Scientist: The site on this bacterial UspA domain-containing protein poses a chemical problem: how can a 63-residue minibinder satisfy the backbone hydrogen bonds of an exposed strand while covering the greasy side chains around it?

The target is: MFPCSEGGRTMYKKILFCTCLTEYCEHVFQFSLNMARENGARLWIYHGLGRLNMAQDETEEEIRKAEARVIDAYVDTMKGEGFDNYSINVSDGDVVSEIVKLARNADVDLIIMGTGTTVPMQAGEDVRVGPLGSVTMDTLLWSPCPVLVIPPALVPGLTRR

The starting binder is: MAVLILRRKINGEWGMVLFLFPPSMSKKKVKKIAEKIIKQAEEDEKEGKIDLKKAKLLFPKLK

A model of the two together, with the target as the first chain:
């Protein structure tokens, strides 16, 4: 008798979604949320501001503003779907280093990212799926776990023609 | 680096997703994780959301 399932999917318990707050990342977010719900997983949502060359109090304000943007982008959706097992993390500094540090500190099982290719700014623009972006590739090199990439071809309008 | 390529529906359209495995991860561990990913996806296959016959696990040369 092959394994009697435990209820539902349980392979991923700690998922890190890295976002650049674009329309493309909205589709990556939805995939990440569905996976977290299906696995009963905690979802970390990370947004990096990169290195900021400003005073500490100005840096903290930029982080607060970016946190508000992340909350506005994703939290209403998660609450509307009854999902509350998440953490929001925004930081300055080297983005790859911050992602890897967060993944190690939280002991995540899976990092979900985009390719770094921009979503078309206008409908009808012909955008080819390009190579992985430098943040994605560098994160993979140092990642403690697999990195799942959702290519732009899964975003409506990117592959017409 | 190892790559697991899965063909699946997202938002009603067929596409693909890529599981990239860190270069530091052994081939044994990659194969074990990939098997678990595919096993968990069998429910999606029953619902017509994924085509596991087209799943590919590749071990391309680094560089």

Colleague: In the starting model, binder L18 and L20, on its second strand, hydrogen-bond to the backbone of target V149 and V147. The binder's helix lies against target M11, and its D44 forms a salt bridge with target R9. Every structure and every effect on binding here is computed, not measured. Each step mutates the binder and is compared with the baseline, the best design so far.

Scientist: Would I37V leave the binder's predicted binding any different?

Colleague: Yes, weaker, so the starting design stays. Either side chain at this helix position only grazes target M11 and Y12, but binder I10 loses contact with target F31. Removing a methyl group may loosen the binder's own packing.

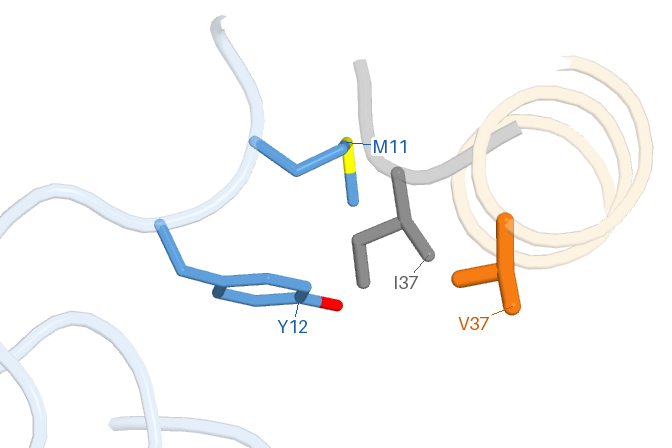
I37V beside target M11 and Y12, with the old side chain gray, the new one orange and target residues blue. Dashes in these pictures mark polar contacts in a single prediction; a bond that most other predictions lack is treated as absent in the text.

Scientist: Is the L20Y variant predicted to bind more tightly than the baseline?

Colleague: Yes, and it becomes the baseline. Tyrosine keeps leucine's backbone bond to target V147 and its contacts with target L140 and V149, while binder M1 now also reaches target L141. The broader ring plausibly covers this hydrophobic patch better.

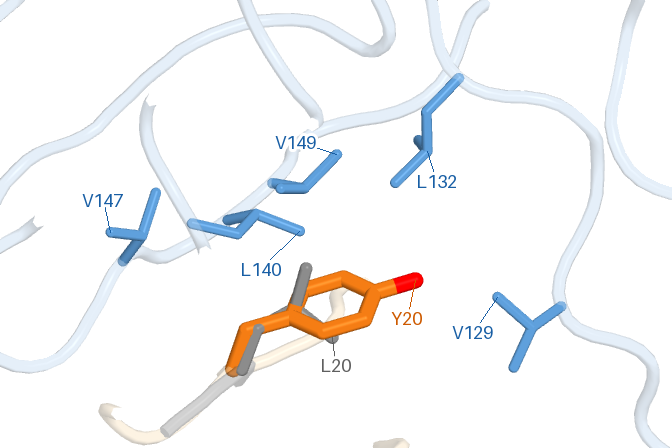
L20Y among target V129, L132, L140, V147 and V149.

Scientist: What does L62I do to predicted affinity?

Colleague: It leaves it about the same, so leucine stays. Neither isomer has a lasting target contact from this loop near the binder's C-terminus.

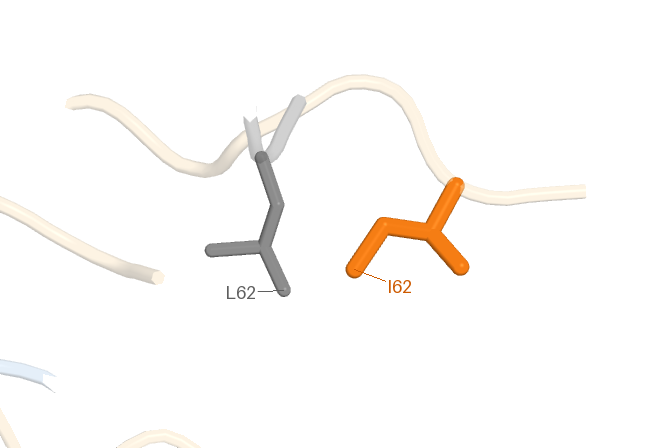
L62I, with the old binder laid onto the new pose and no target residue near enough to draw.

Scientist: Does M1L do anything to binding in the model?

Colleague: Not really, and it isn't kept. At the binder's N-terminus, leucine rests against target L140 and L141 just as methionine does, so either hydrophobic side chain seems adequate.

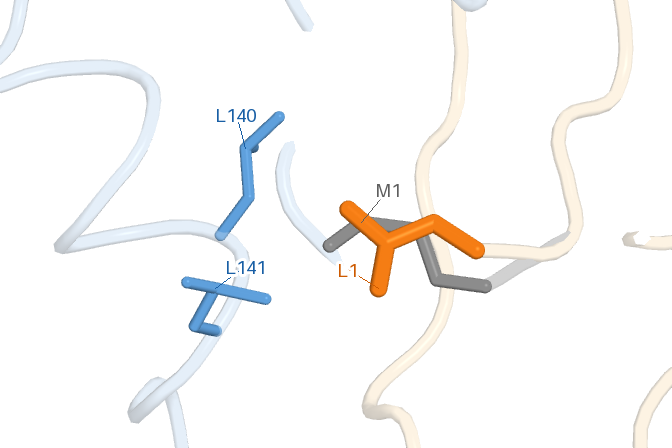
M1L next to target L140 and L141.

Scientist: Would M25Y be worth keeping for binding purposes?

Colleague: Yes, predicted binding improves, and it joins L20Y in the baseline. Methionine in this loop has no consistent partner, whereas tyrosine lies against target P146. Binder I10 also gains target I150. Aromatic rings stack well on proline, which may explain the gain.

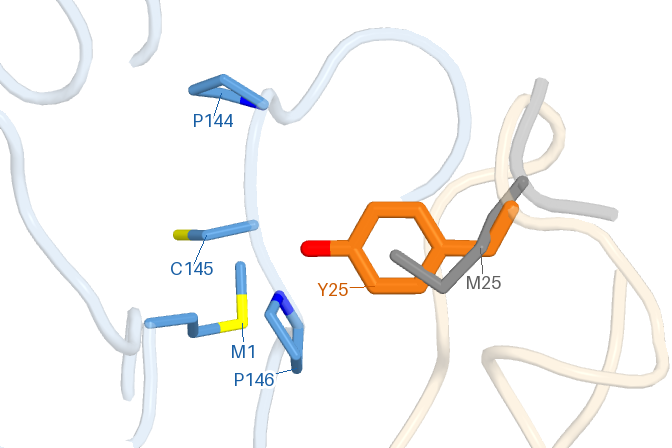
M25Y near target M1, P144, C145 and P146.

Scientist: Would K36R make the binder hold on any differently?

Colleague: Essentially no differently in the prediction, so the baseline stands. Both residues lean on target M11 from the helix, presumably through the hydrocarbon stretch they share.

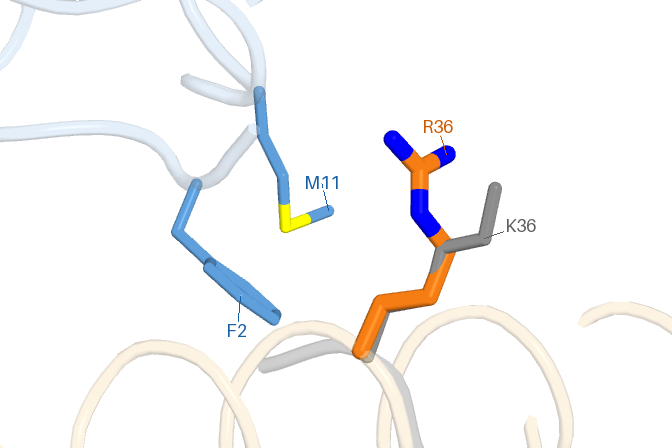
K36R with target F2 and M11.

Scientist: Does the Q40N variant bind more tightly in the model?

Colleague: No, binding is essentially unchanged, and it isn't adopted. One helical turn further on, the shorter amide still reaches target M11.

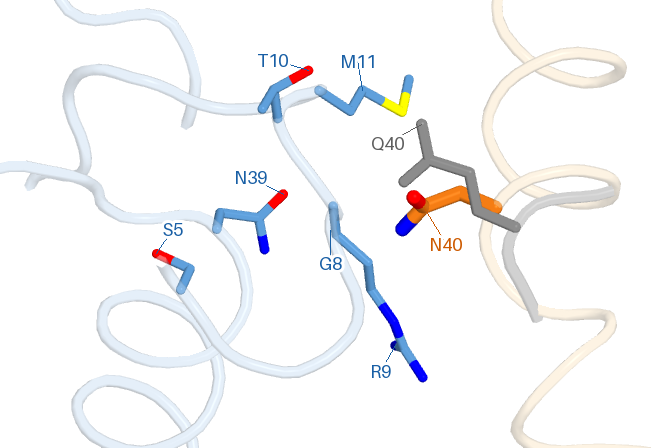
Q40N near target R9, T10, M11 and N39.

Scientist: What is V17I expected to do to affinity?

Colleague: Very little, so valine stays. Both branched side chains suit a strand, and both meet target F31, L148 and I150. Binder M16 gains target V127 while binder I10 loses target I150, perhaps an even trade.

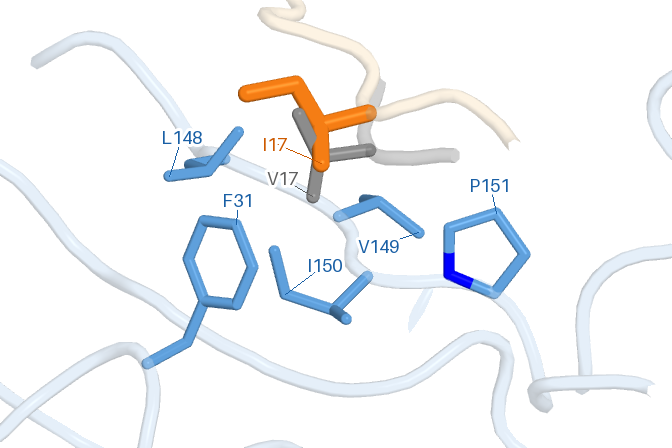
V17I against target F31, L148 and I150.

Scientist: Does W14I do anything to predicted binding?

Colleague: Yes, it weakens it, and is dropped. Either residue only brushes target L154, yet binder I10 loses target H27 and I150, and binder N11 loses a hydrogen bond to target H27. The tryptophan on the second strand may brace the neighbouring turn that presents those residues.

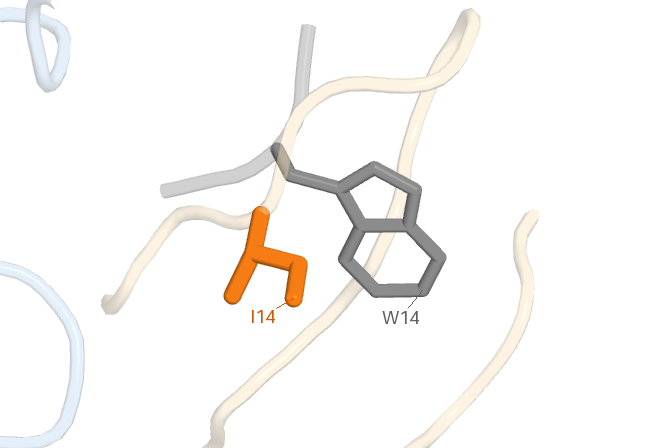
W14I, with no target residue close enough to show.

Scientist: If L18P were adopted, would it be worth keeping?

Colleague: No, predicted binding falls steeply. Leucine touches target V129 and P151 and pairs with the backbone of target V149; with proline, the binder can't be placed reliably. Proline has no amide hydrogen to donate and fits poorly within a strand, so it probably disrupts that pairing.

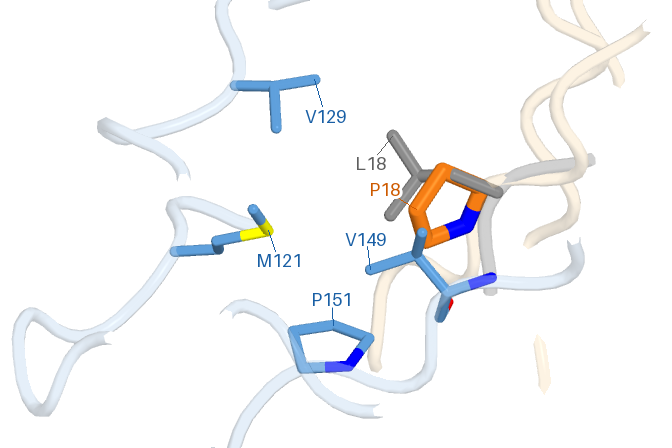
L18P laid onto the earlier design's pose, with target M121, V129, V149 and P151.

Scientist: Would K36R/D44P/L62F/K63I change how the binder binds?

Colleague: Yes, it is predicted to bind far more weakly, and the set is rejected. Binder R36 keeps target M11, and positions 62 and 63 remain out of contact, but P44 loses the salt bridge to target R9. The binder moves, with its L18 and Y20 gaining target V127 and its I10 leaving target H27 and I150. A proline that removes a charge and strains the helix is the likeliest cause, though it isn't isolated.

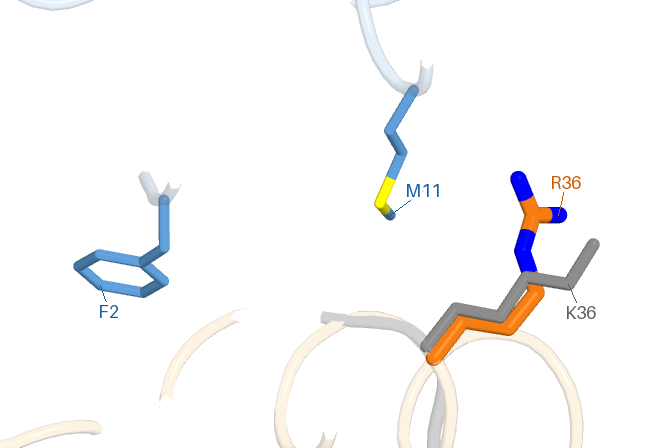
K36R, one of this step's mutations, beside target F2 and M11.

Scientist: Does the I10V/E13K/K36R/Q40N variant bind more tightly than the baseline?

Colleague: Yes, by the prediction, and all four are carried forward. On the first strand, V10 keeps target H27 and F31 but gives up target I150. K13 loses glutamate's faint contact with target V155, R36 and N40 still touch target M11, and binder V17 loses target F31. These contacts don't explain a gain. K36R and Q40N were each neutral alone, which points toward the other two mutations or the combination.

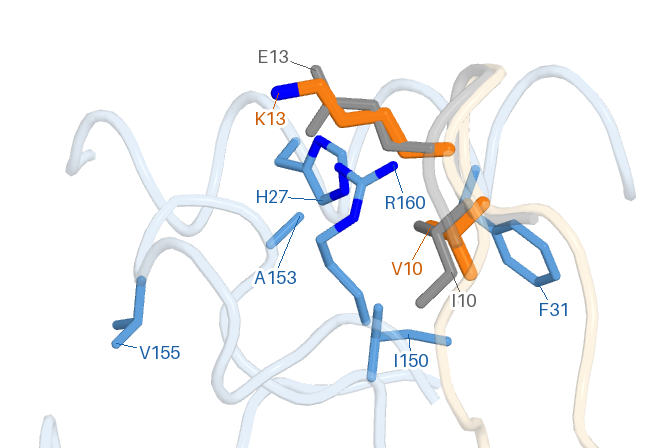
I10V and E13K near target H27, F31, I150 and V155.

Scientist: What does M16E do to computed affinity?

Colleague: It leaves it about level, so methionine stays. This strand position is peripheral: methionine skims target M121 and P151, glutamate target P151 and L154. Binder V10 and K13 gain contacts around target A153 and L154, perhaps offsetting losses at target H27, F31 and V127.

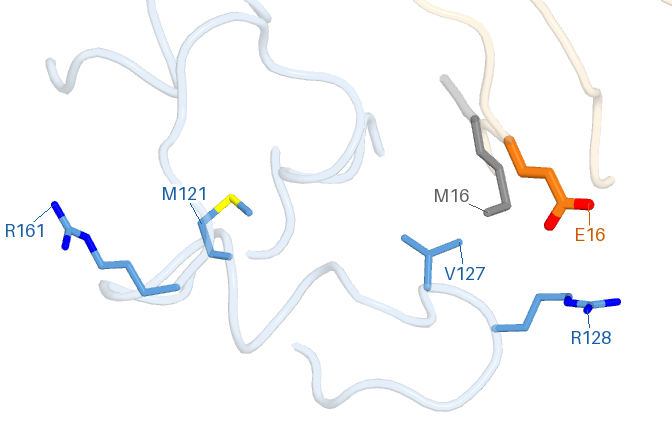
M16E near target M121, V127, R128 and R161.

Scientist: Does W14Y/G15A/Y20L/R36K do anything to binding?

Colleague: Yes, it greatly weakens it in the model, and nothing is kept. Position 14 stays clear of the target, A15 newly meets target L154, and L20 and K36 keep their predecessors' contacts. The binder settles differently, and its V10 and N11 lose their hold on target H27. Y20L undoes an earlier gain, and the changes at 14 and 15 may disturb the turn, but their shares can't be separated.

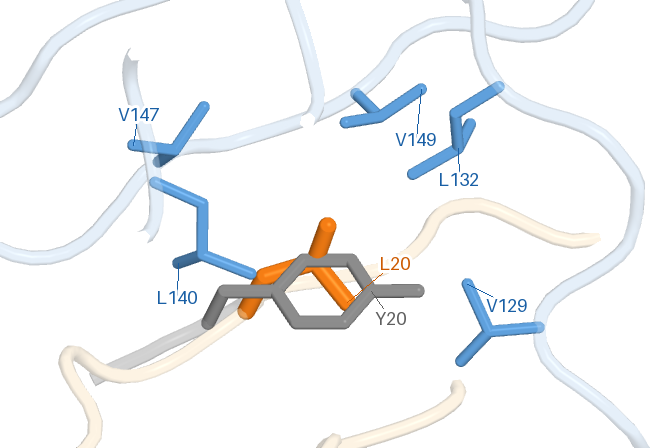
Y20L from this set, among target V129, L132, L140, V147 and V149.

Scientist: Would M1L/M16R/D44I/K63L be worth keeping?

Colleague: No, predicted binding declines sharply. L1 touches target L140 but no longer L141, R16 only skims the target, and L63 makes no steady contact. I44 cannot form the salt bridge to target R9, and the binder slides, losing contacts with target H27 and V127. Both sets that remove D44 fare badly, which suggests its charge matters without proving it.

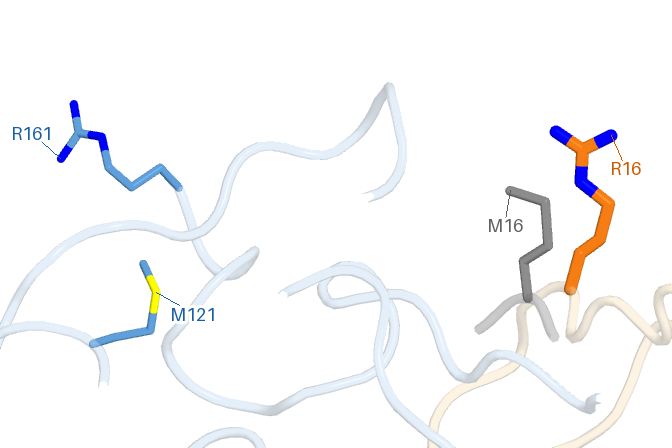
M16R from this set, with target M121 and R161.

Scientist: Would E47P leave binding any different from the baseline?

Colleague: Yes, far weaker in the prediction, so glutamate stays. It is only in marginal contact with target R9, and proline loses even that. Binder V17 gains target L154, but binder V10 and N11 lose contacts with target H27. Proline may distort the helix, and it also removes a negative charge near that arginine.

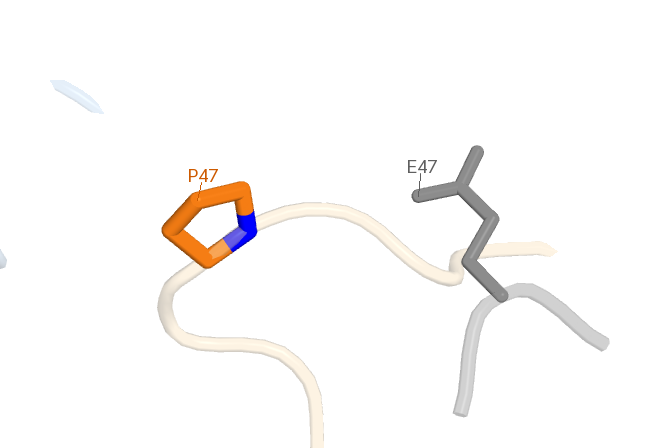
E47P, with the old binder laid onto the new pose and no target residue within drawing range.

Scientist: Is the N40Q variant expected to bind more tightly?

Colleague: No, about equally, and asparagine stays. Restoring glutamine preserves the contact with target M11, so amide length again seems unimportant here.

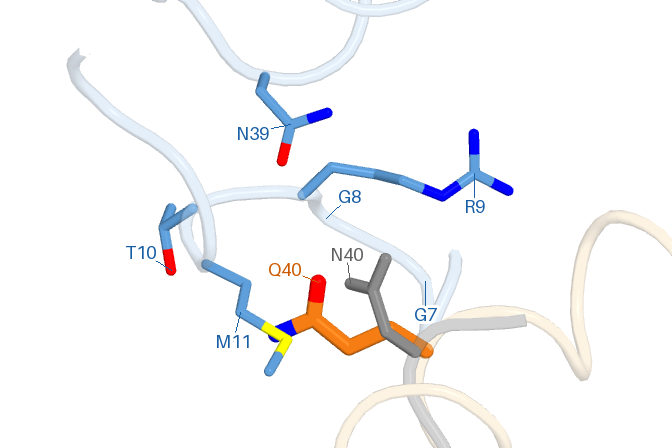
N40Q near target R9, T10, M11 and N39.

Scientist: What does V10S/W14Y/V17R/I33K do to affinity?

Colleague: It is predicted to reduce it drastically, and the set is discarded. No trustworthy placement emerges, so the new contacts are unknown. In the baseline, V10 meets target H27 and F31, V17 meets target L148 and I150, I33 grazes target M11, and W14 has no steady partner. Polar or charged groups probably suit those largely greasy surroundings poorly, though no single mutation can be blamed.

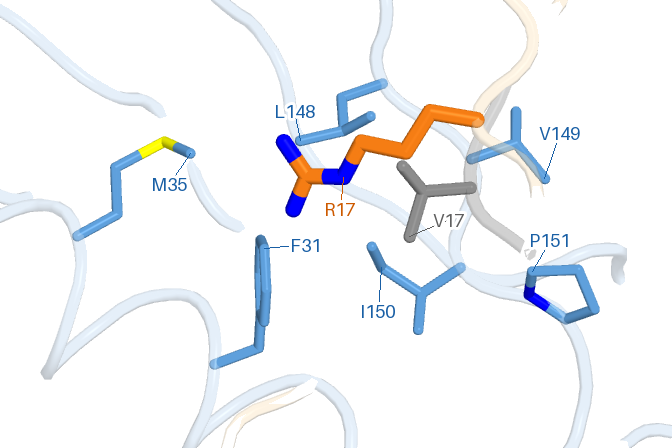
V17R laid onto the earlier design's pose, near target F31, M35, L148 and I150.

Scientist: Does K56I do anything to binding?

Colleague: Not really; it is predicted to be neutral and isn't kept. Neither residue on this third strand steadily touches the target. Binder V10 and N11 lose contacts on the target's H27 and F31 helix without apparent cost, so such losses alone may not explain the earlier declines.

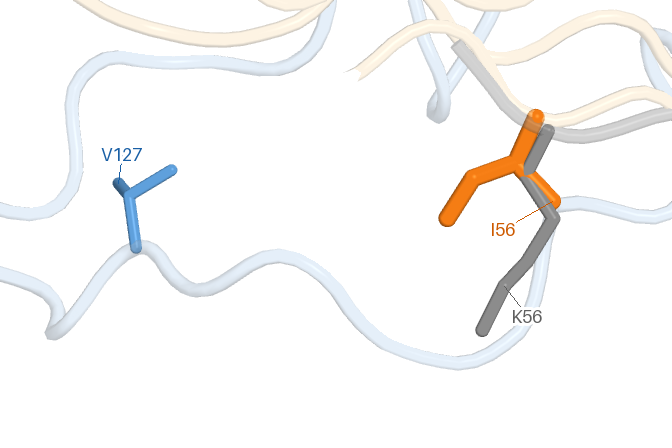
K56I near target V127.

Scientist: Which design comes out best overall?

Colleague: The one carrying I10V/E13K/L20Y/M25Y/K36R/Q40N. It is predicted to bind far better than the start, with a confidently modelled interface.

Its sequence is: MAVLILRRKVNGKWGMVLFYFPPSYSKKKVKKIAERIIKNAEEDEKEGKIDLKKAKLLFPKLK

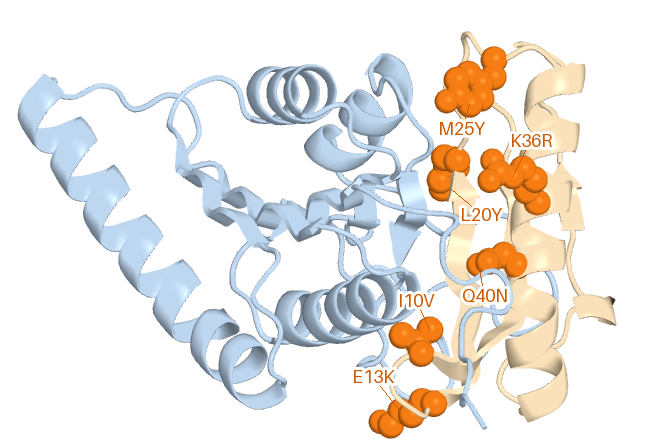
The whole final complex, with the target pale blue, the binder pale orange and side chains that differ from the start as orange spheres.

Scientist: So what does this target want from a binder?

Colleague: The predictions favor an unbroken binder strand from 17 to 20, paired with the backbone of target V147 and V149. Its side chains should be hydrophobic: valine or isoleucine at 17 for target L148 and I150, leucine at 18, phenylalanine at 19 for target L110 and L148, and tyrosine at 20 over target L140 and V149. A tyrosine at binder position 25, against target P146, is favored too.

Around that core, the best model has binder M1 on target L140 and L141, a branched hydrophobic residue at 10 against target H27 and F31, and binder N11 hydrogen-bonding to that same helix. The binder's helix covers target M11, preferring isoleucine to valine at 37 while accepting lysine or arginine at 36 and either amide at 40. An acid at 44, facing target R9, looks worth preserving.

The predictions argue against proline in the pairing strand or the helix, and against replacing binder W14, even though it hardly meets the target. More tentatively, they disfavor polar or charged side chains at binder positions 10, 17 and 33.